Engineer: The target is a type II toxin-antitoxin system VapC family toxin from Xanthobacter, possibly just one domain of it.

Target sequence: MIAYVTGTAIAEILADGPEALDLTTAIEAAKKVFTSSAAIYQAATILMDRHGLDAKMAMHGAESFARLAGIKVLPTTDQVYFDALTAREQQRRPGSNEPPDENALLDMAMCQQFRFPPRLLTAEGSASVR

Starting binder: MSEEVMDELFDFVEEYVKNSKNTSLKIEVIRALFRVIITLKKEGFDKLDEEEFLEIVKEKLKEEMIEIFKKYN

The two are predicted to dock like this:
């Protein structure tokens, strides 16, 4: 089983969110686990925005988590950005001002780089909290 | 937080787990670091000078790590 871990999953695990234990178990059960530089960035922004960490702590934490967990961090290539932009264009709805989910687009584009689709490990997060 | 304080915290974590092959244990240790930091910031301890904050973080993390190592041994 190959898995791809998203930035929301990394932030969920580090901040001990409600999905943290299930996500950790899934990471441990996979034979190979990947993420991307874009996912590391996303995890850091969530930690900064939701938990008040400064940029250095958030970035070092996400990077150290990947290293300690044996997660390989793949580069986010130009092709990934292009594929994400293509999907973004196809999802555009006339008259909508709602911003696209840029990180979900990048996550899906990263998963498309694999010859065999990885298990996507992601978290809902507490985005519904106001 | 200064680069030096940040490096010291992550070196502290990595030293504690350097001989472990247990991924679960290593994940729990870095989660404990974040739990300690987030809790202390919510309680206002981030208003202390950096060296005082660092020492409190290290002390509370040591307490957590003892329990984590017991769990996985």
């Amino acid at each position: 089983m190959i898995a791809y871990v998203t930035g929301t999953a990394i932030a969920e695990i580090l901040a001990d969110g409600p999905e943290a234990l299930d996500l950790t178990t899934a990471i441990e059960a996979a034979k190979k686990v990947f993420t991307s530089s874009a996912a590391i960035y996303q995890a850091a922004t969530i930690l900064m925005d939701r938990h008040g960490l400064d940029a250095k702590m958030a970035m070092h934490g996400a990077e150290s988590f990947a290293r300690l967990a044996g997660i390989k961090v793949l580069p986010t290539t130009d092709q990934v950005y292009f594929d994400a932009l293509t999907a973004r264009e196809q999802q555009r709805r006339p008259g909508s001002n709602e911003p696209p989910d840029e990180n979900a687009l990048l996550d899906m584009a990263m998963c498309q780089q694999f010859r065999f689709p990885p298990r996507l490990l992601t978290a809902e997060g507490s985005a519904s909290v106001r | 937080m200064s680069e030096e304080v940040m490096d010291e915290l992550f070196d502290f974590v990595e030293e504690y787990v350097k001989n472990s092959k247990n991924t679960s244990l290593k994940i729990e240790v870095i989660r404990a670091l974040f739990r300690v930091i987030i809790t202390l910031k919510k309680e206002g301890f981030d208003k202390l000078d950096e060296e005082e904050f660092l020492e409190i973080v290290k002390e509370k993390l040591k307490e957590e790590m003892i329990e984590i190592f017991k769990k996985y041994n």

Analyst: Every structure and every change in binding here is predicted, not measured.

Engineer: Will the target be bound less tightly after swapping the binder's glutamate 3 to aspartate and glutamate 28 to aspartate?

Analyst: No, more tightly, by prediction. In the first helix, Glu3 only grazes the target's Lys56 and His60, whereas the shorter Asp3 forms a salt bridge with Lys56. Binder position 28 has no lasting contact either way. The new charge pair may help, though the swaps aren't separated. This candidate becomes the reference.

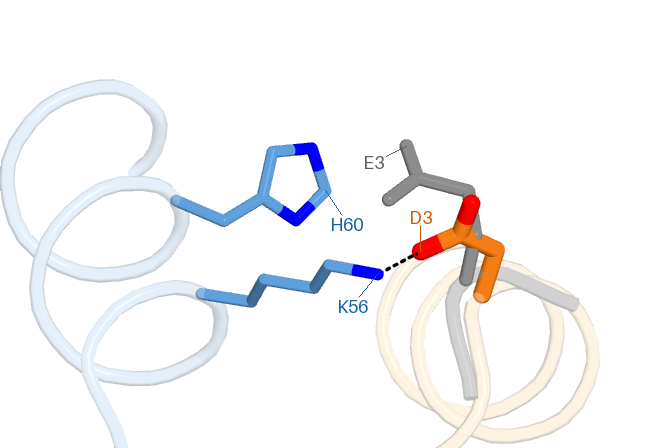
Glutamate 3 to aspartate near the target's Lys56 and His60, with the old side chain gray, the new one orange and target residues blue. Only one of the repeated predictions is pictured each time, with dashes for its possible hydrogen bonds; only those that persist from model to model count as bonds in the text.

Engineer: Are phenylalanine 10 to valine and phenylalanine 34 to isoleucine expected to enhance or reduce affinity?

Analyst: They're expected to reduce it. The rings, from the first and second helices, both rest against the target's Met57 and Gly61. Val10 keeps only the target's Ser64, and Ile34 only its Leu14. Smaller side chains probably leave this surface underfilled.

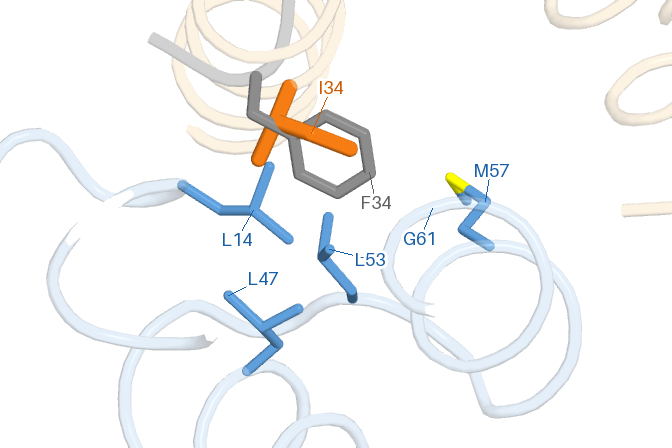
Phenylalanine 34 to isoleucine, with the target's Leu14, Leu53, Met57 and Gly61.

Engineer: Following arginine 35 to methionine and isoleucine 38 to tryptophan, how does the candidate compare with the reference?

Analyst: It's predicted to bind far worse. Neutral Met35 touches the target's Asp16 but cannot replace the arginine's salt bridge to it. Ile38 sits against the target's Ala15 and His51, while bulky Trp38 hardly engages anything.

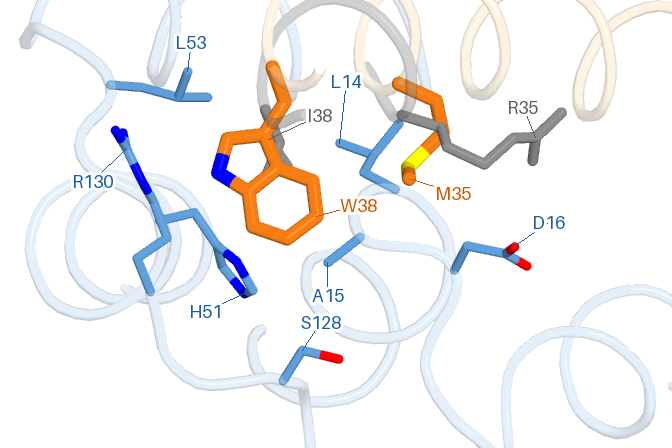
Arginine 35 to methionine and isoleucine 38 to tryptophan, near the target's Ala15, Asp16 and His51.

Engineer: With serine 24 to alanine and arginine 31 to aspartate, is binding tightened or loosened?

Analyst: Greatly loosened, by the look of the prediction. Ala24 lacks the hydroxyl that bonds to the target's Glu28. Asp31 still touches the target's Ile13 but loses the arginine's hydrogen bond to Thr24 and contact with Asp16. An acid near that acidic loop residue is probably unwelcome.

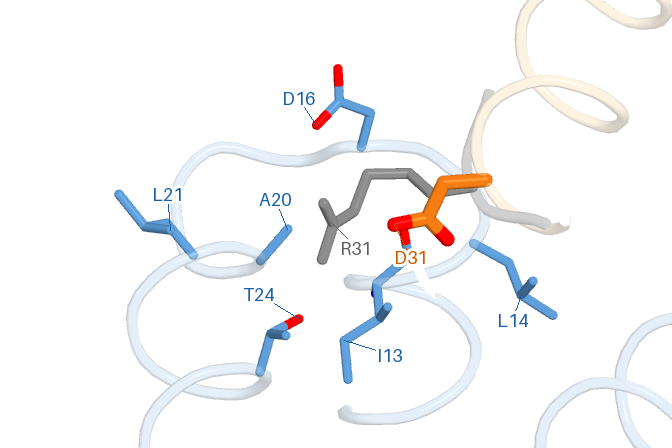
Arginine 31 to aspartate, with the target's Ile13, Asp16 and Thr24.

Engineer: Suppose I introduce methionine 1 to alanine and serine 24 to aspartate. What happens to binding?

Analyst: Predicted binding decreases sharply. At the binder's tip, Ala1 loses the methionine's contact with the target's Met57 and its backbone hydrogen bond to Asp54. Asp24 replaces a hydrogen bond to the target's Glu28 with a nearby like charge, which probably repels.

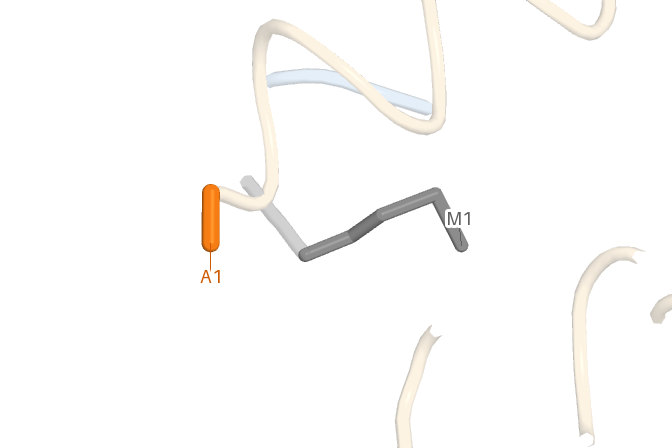
Methionine 1 to alanine, with the old binder laid onto the new pose and no target residue close enough to draw.

Engineer: Pick the word for binding with aspartate 7 to lysine and valine 13 to phenylalanine: stronger or weaker?

Analyst: Stronger, as modelled. Val13 scarcely reaches the target's Leu68, but the larger Phe13 settles against it, and the binder's Val17 joins in. Position 7 has no steady partner before or after. Burying the leucine is a plausible explanation, and both swaps enter the reference.

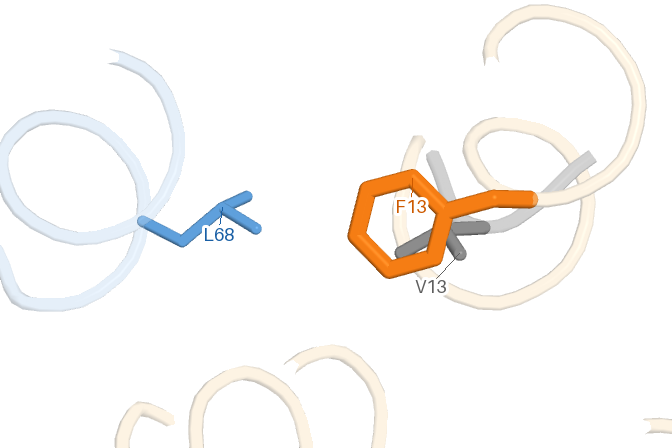
Valine 13 to phenylalanine beside the target's Leu68.

Engineer: Will the target be held less tightly after serine 24 to asparagine and lysine 26 to valine?

Analyst: Yes, much less tightly, the prediction says. Yet Asn24 keeps the hydrogen bond to the target's Glu28, and Val26 still meets its Leu68. The binder's Ile30 slips off that leucine, but the contacts don't really explain so large a drop.

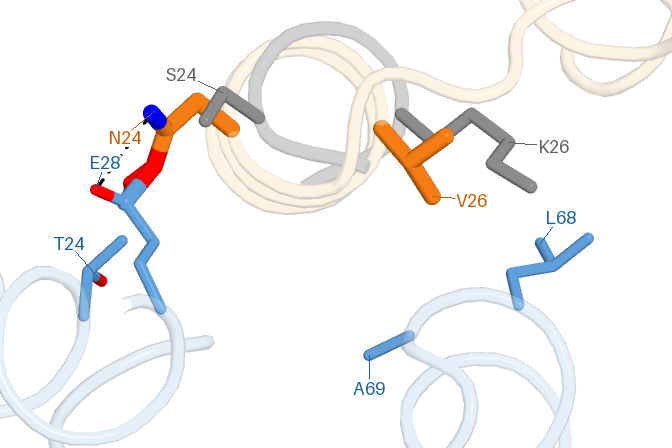
Serine 24 to asparagine and lysine 26 to valine, with the target's Thr24, Glu28, Leu68 and Ala69.

Engineer: Should threonine 23 to leucine and glutamate 67 to lysine enhance or reduce affinity?

Analyst: They're expected to reduce it greatly. Leu23, early in the second helix, keeps the threonine's contact with the target's Ala69 and adds Glu28. Binder position 67, in the third helix, has no steady target contact with either charge. Elsewhere, the binder's Arg35 loses its salt bridge to the target's Asp16, so the harm may be indirect.

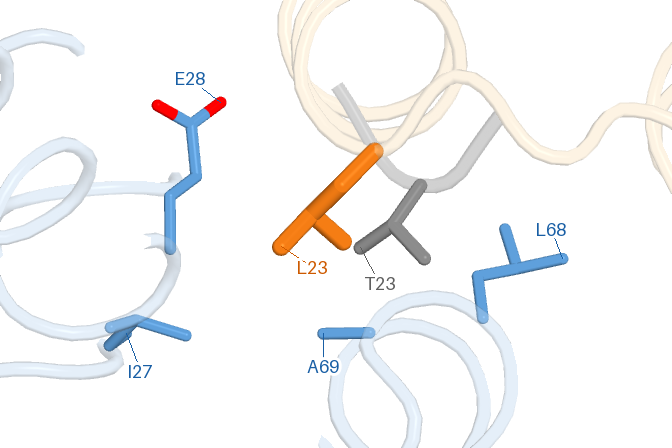
Threonine 23 to leucine, with the target's Ile27, Glu28, Leu68 and Ala69.

Engineer: How does a candidate with phenylalanine 10 to tyrosine and isoleucine 37 to leucine compare with the reference?

Analyst: It binds worse in the prediction. Tyr10 keeps the ring against the target's Met57 and His60 and adds hydrogen bonds to the backbone of Met57 and Gly61. Leu37 touches the same methionine as Ile37. Perhaps burying a hydroxyl costs more than those bonds return, but the contacts don't settle it.

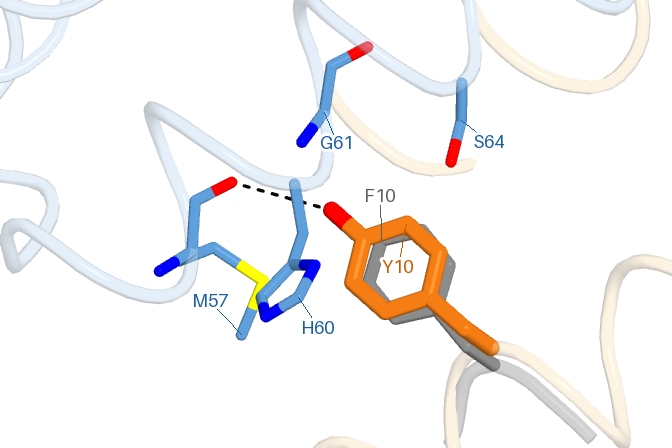
Phenylalanine 10 to tyrosine, with the target's Met57, His60, Gly61 and Ser64.

Engineer: Do phenylalanine 34 to methionine and isoleucine 37 to valine tighten or loosen binding?

Analyst: They loosen it, going by the model. Met34 keeps the target's Leu14 and Gly61 but loses Leu53 and Met57, while Val37 still reaches Met57. Like isoleucine earlier, methionine seems unable to span what the ring covers.

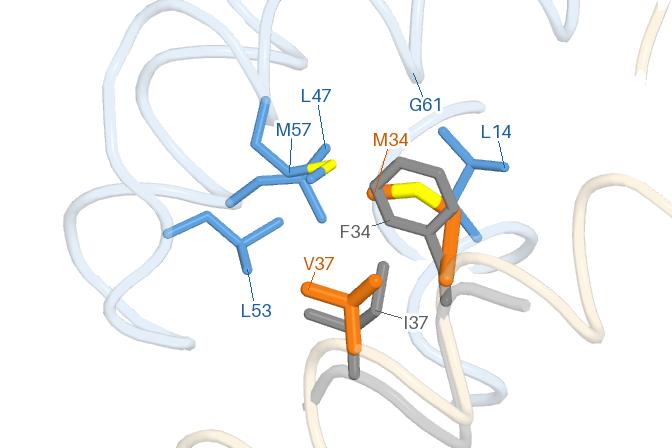
Phenylalanine 34 to methionine and isoleucine 37 to valine, near the target's Leu14, Leu53, Met57 and Gly61.

Engineer: What happens if I introduce isoleucine 27 to leucine and isoleucine 38 to threonine?

Analyst: Computed binding falls steeply. Leu27 retains the isoleucine's neighbours, the target's Thr24, Phe65 and Ala69. The smaller Thr38 loses the target's Ala15 and only brushes His51 and Leu53. That is the more visible loss, though leucine's different branching could also matter.

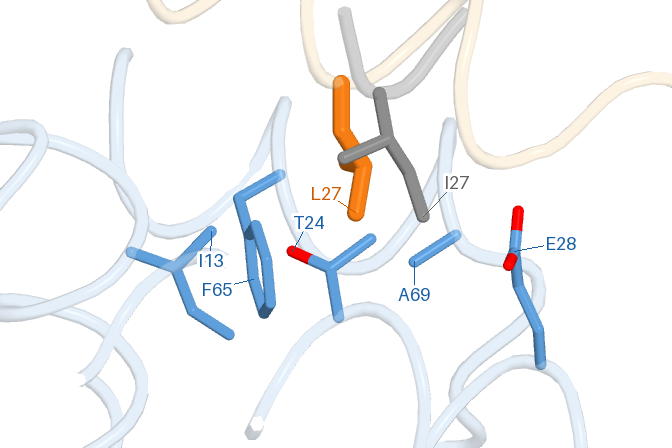
Isoleucine 27 to leucine, with the target's Thr24, Phe65 and Ala69.

Engineer: Stronger or weaker with methionine 6 to valine and isoleucine 27 to lysine?

Analyst: Much weaker, as predicted here. Met6 stretches across the target's Lys56, Met57 and His60, whereas Val6 reaches only Lys56. Lys27 gains a salt bridge with the target's Glu28, but brings a charge beside its nonpolar Phe65 and Ala69, which may be costly.

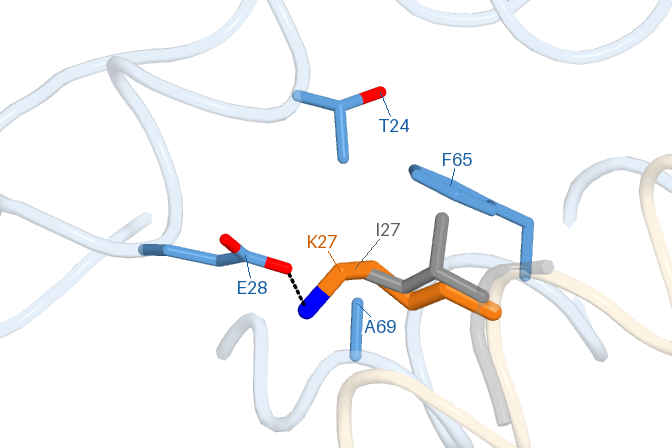
Isoleucine 27 to lysine, with the target's Thr24, Glu28, Phe65 and Ala69.

Engineer: Will the target be bound less tightly after glutamate 14 to proline and isoleucine 27 to methionine?

Analyst: Yes, far less tightly in the model. Pro14 gives up the salt bridge to the target's Arg67, and proline tends to disrupt helices. Met27 keeps the old contacts and adds the target's own Ile27 and Glu28, evidently without rescuing the pair.

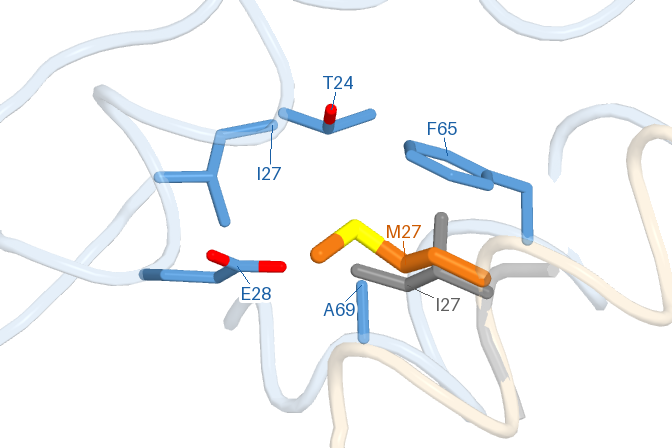
Isoleucine 27 to methionine, with the target's Thr24, Ile27, Glu28, Phe65 and Ala69.

Engineer: Are threonine 23 to leucine and isoleucine 38 to glutamine expected to enhance or reduce affinity?

Analyst: They're expected to enhance it. Leu23 extends beyond the target's Ala69 to Thr24, Ile27 and Glu28. Gln38 trades the isoleucine's nonpolar contacts for a hydrogen bond to the backbone of the target's His51, and lies against Leu53. Both enter the reference. This suggests Lys67 was the earlier liability, although neither leucine candidate isolates a swap.

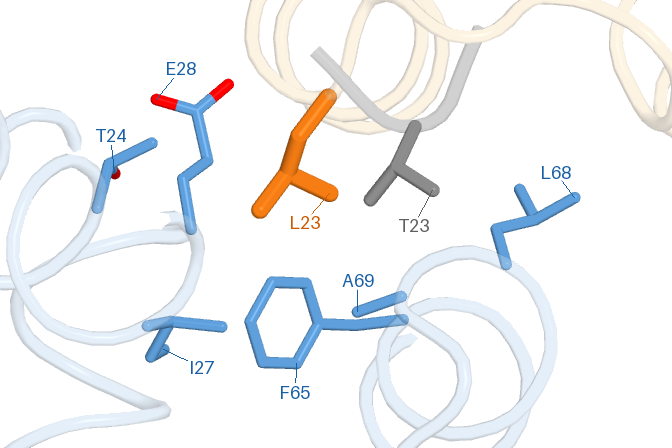
Threonine 23 to leucine, with the target's Thr24, Ile27, Glu28 and Ala69.

Engineer: Following arginine 31 to glutamine and glutamine 38 to threonine, how does binding compare with the reference?

Analyst: It's predicted to be worse. Gln31 preserves a hydrogen bond to the backbone of the target's Ile13, but not the salt bridge Arg31 now makes with Asp16. Thr38 loses the bond to the target's His51, probably because it is too short.

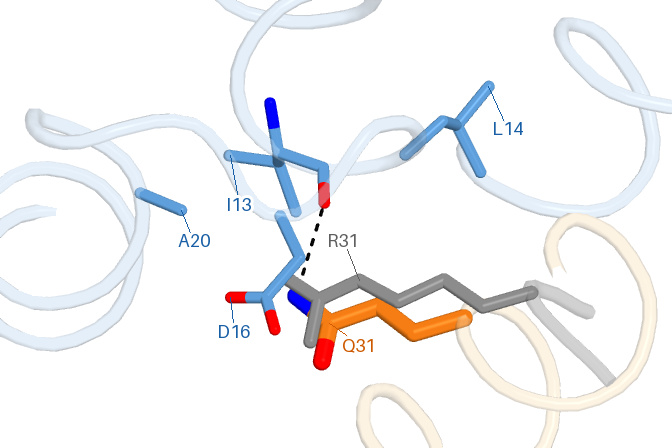
Arginine 31 to glutamine, with the target's Ile13, Leu14, Asp16 and Ala20.

Engineer: With methionine 6 to glutamine and glutamate 14 to glutamine, is binding tightened or loosened?

Analyst: Loosened considerably, by the look of the model. Gln6 bonds to the backbone of the target's Met57 but loses His60. Gln14 has only a neutral hydrogen bond to the target's Arg67 in place of a salt bridge, and drops the bond to Ser64. These polar substitutes seem poor replacements for a greasy chain and a charge.

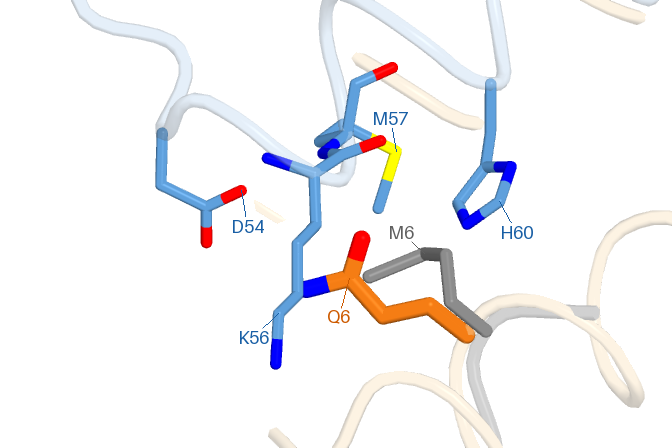
Methionine 6 to glutamine, with the target's Asp54, Lys56, Met57 and His60.

Engineer: Say I introduce phenylalanine 10 to histidine and arginine 31 to tyrosine. What happens?

Analyst: Predicted binding decreases sharply, and the binder's placement is too uncertain to describe new contacts. The swaps remove a nonpolar ring from the target's Met57 to Ser64 stretch and the charge paired with its Asp16. Losing both anchors may be too much.

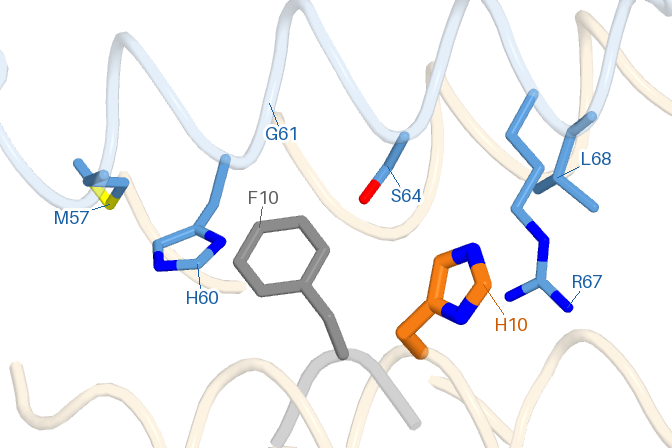
Phenylalanine 10 to histidine, with the target's Met57, His60, Gly61 and Ser64.

Engineer: Stronger or weaker with leucine 23 to phenylalanine and lysine 41 to phenylalanine?

Analyst: Much weaker, by prediction. Phe23 meets the same target residues as leucine, so its bulk reaches nothing new. Phe41 lies against the target's Leu53 and Asp54 but forfeits the lysine's salt bridge to that aspartate, a plausible cost.

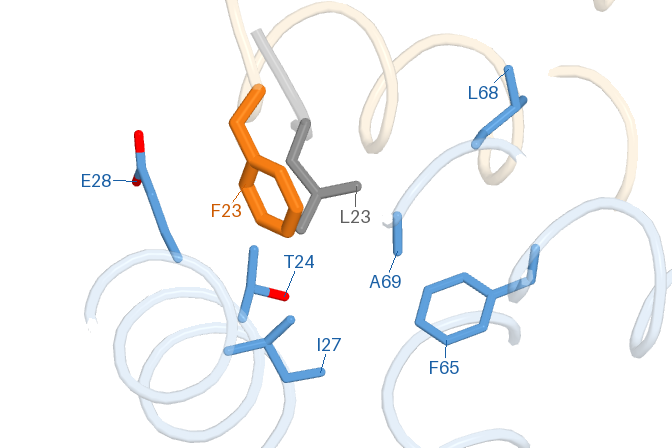
Leucine 23 to phenylalanine, with the target's Thr24, Ile27, Glu28 and Ala69.

Engineer: Which design comes out best overall?

Analyst: The reference carrying Asp3, Lys7, Phe13, Leu23, Asp28 and Gln38. It's predicted to bind far better than the start, with a confidently modelled interface.

Final binder: MSDEVMKELFDFFEEYVKNSKNLSLKIDVIRALFRVIQTLKKEGFDKLDEEEFLEIVKEKLKEEMIEIFKKYN

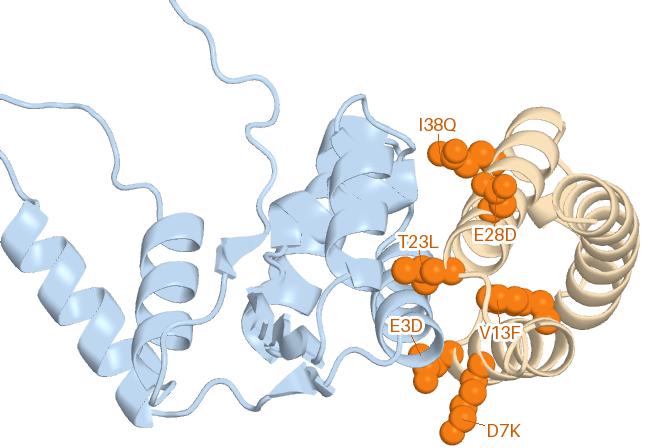
The whole final complex, target pale blue and binder pale orange, with side chains that differ from the start as orange spheres.

Engineer: So what does this target want from a binder?

Analyst: The predictions favor a nonpolar core from the binder's first two helices. Met6, Phe10 and Phe34 surround the target's Met57, Phe13 covers its Leu68, Ile27 and Ile30 meet its Phe65, and Leu23 reaches its Ile27 and Ala69.

Around that core, they favor complementary charges: the binder's Glu14 against the target's Arg67, Arg31 against Asp16, and Lys41 against Asp54. Position 38 suits a glutamine long enough to bond to the target's His51 backbone, and every candidate replacing the binder's Ser24 fares much worse.

They argue against shrinking the core side chains or making them polar, neutralizing those charges, placing acids near the target's Asp16 or Glu28, and putting proline in the first helix. Extra contacts alone don't ensure better predicted binding, and since the swaps come in pairs, each position's preference remains an inference.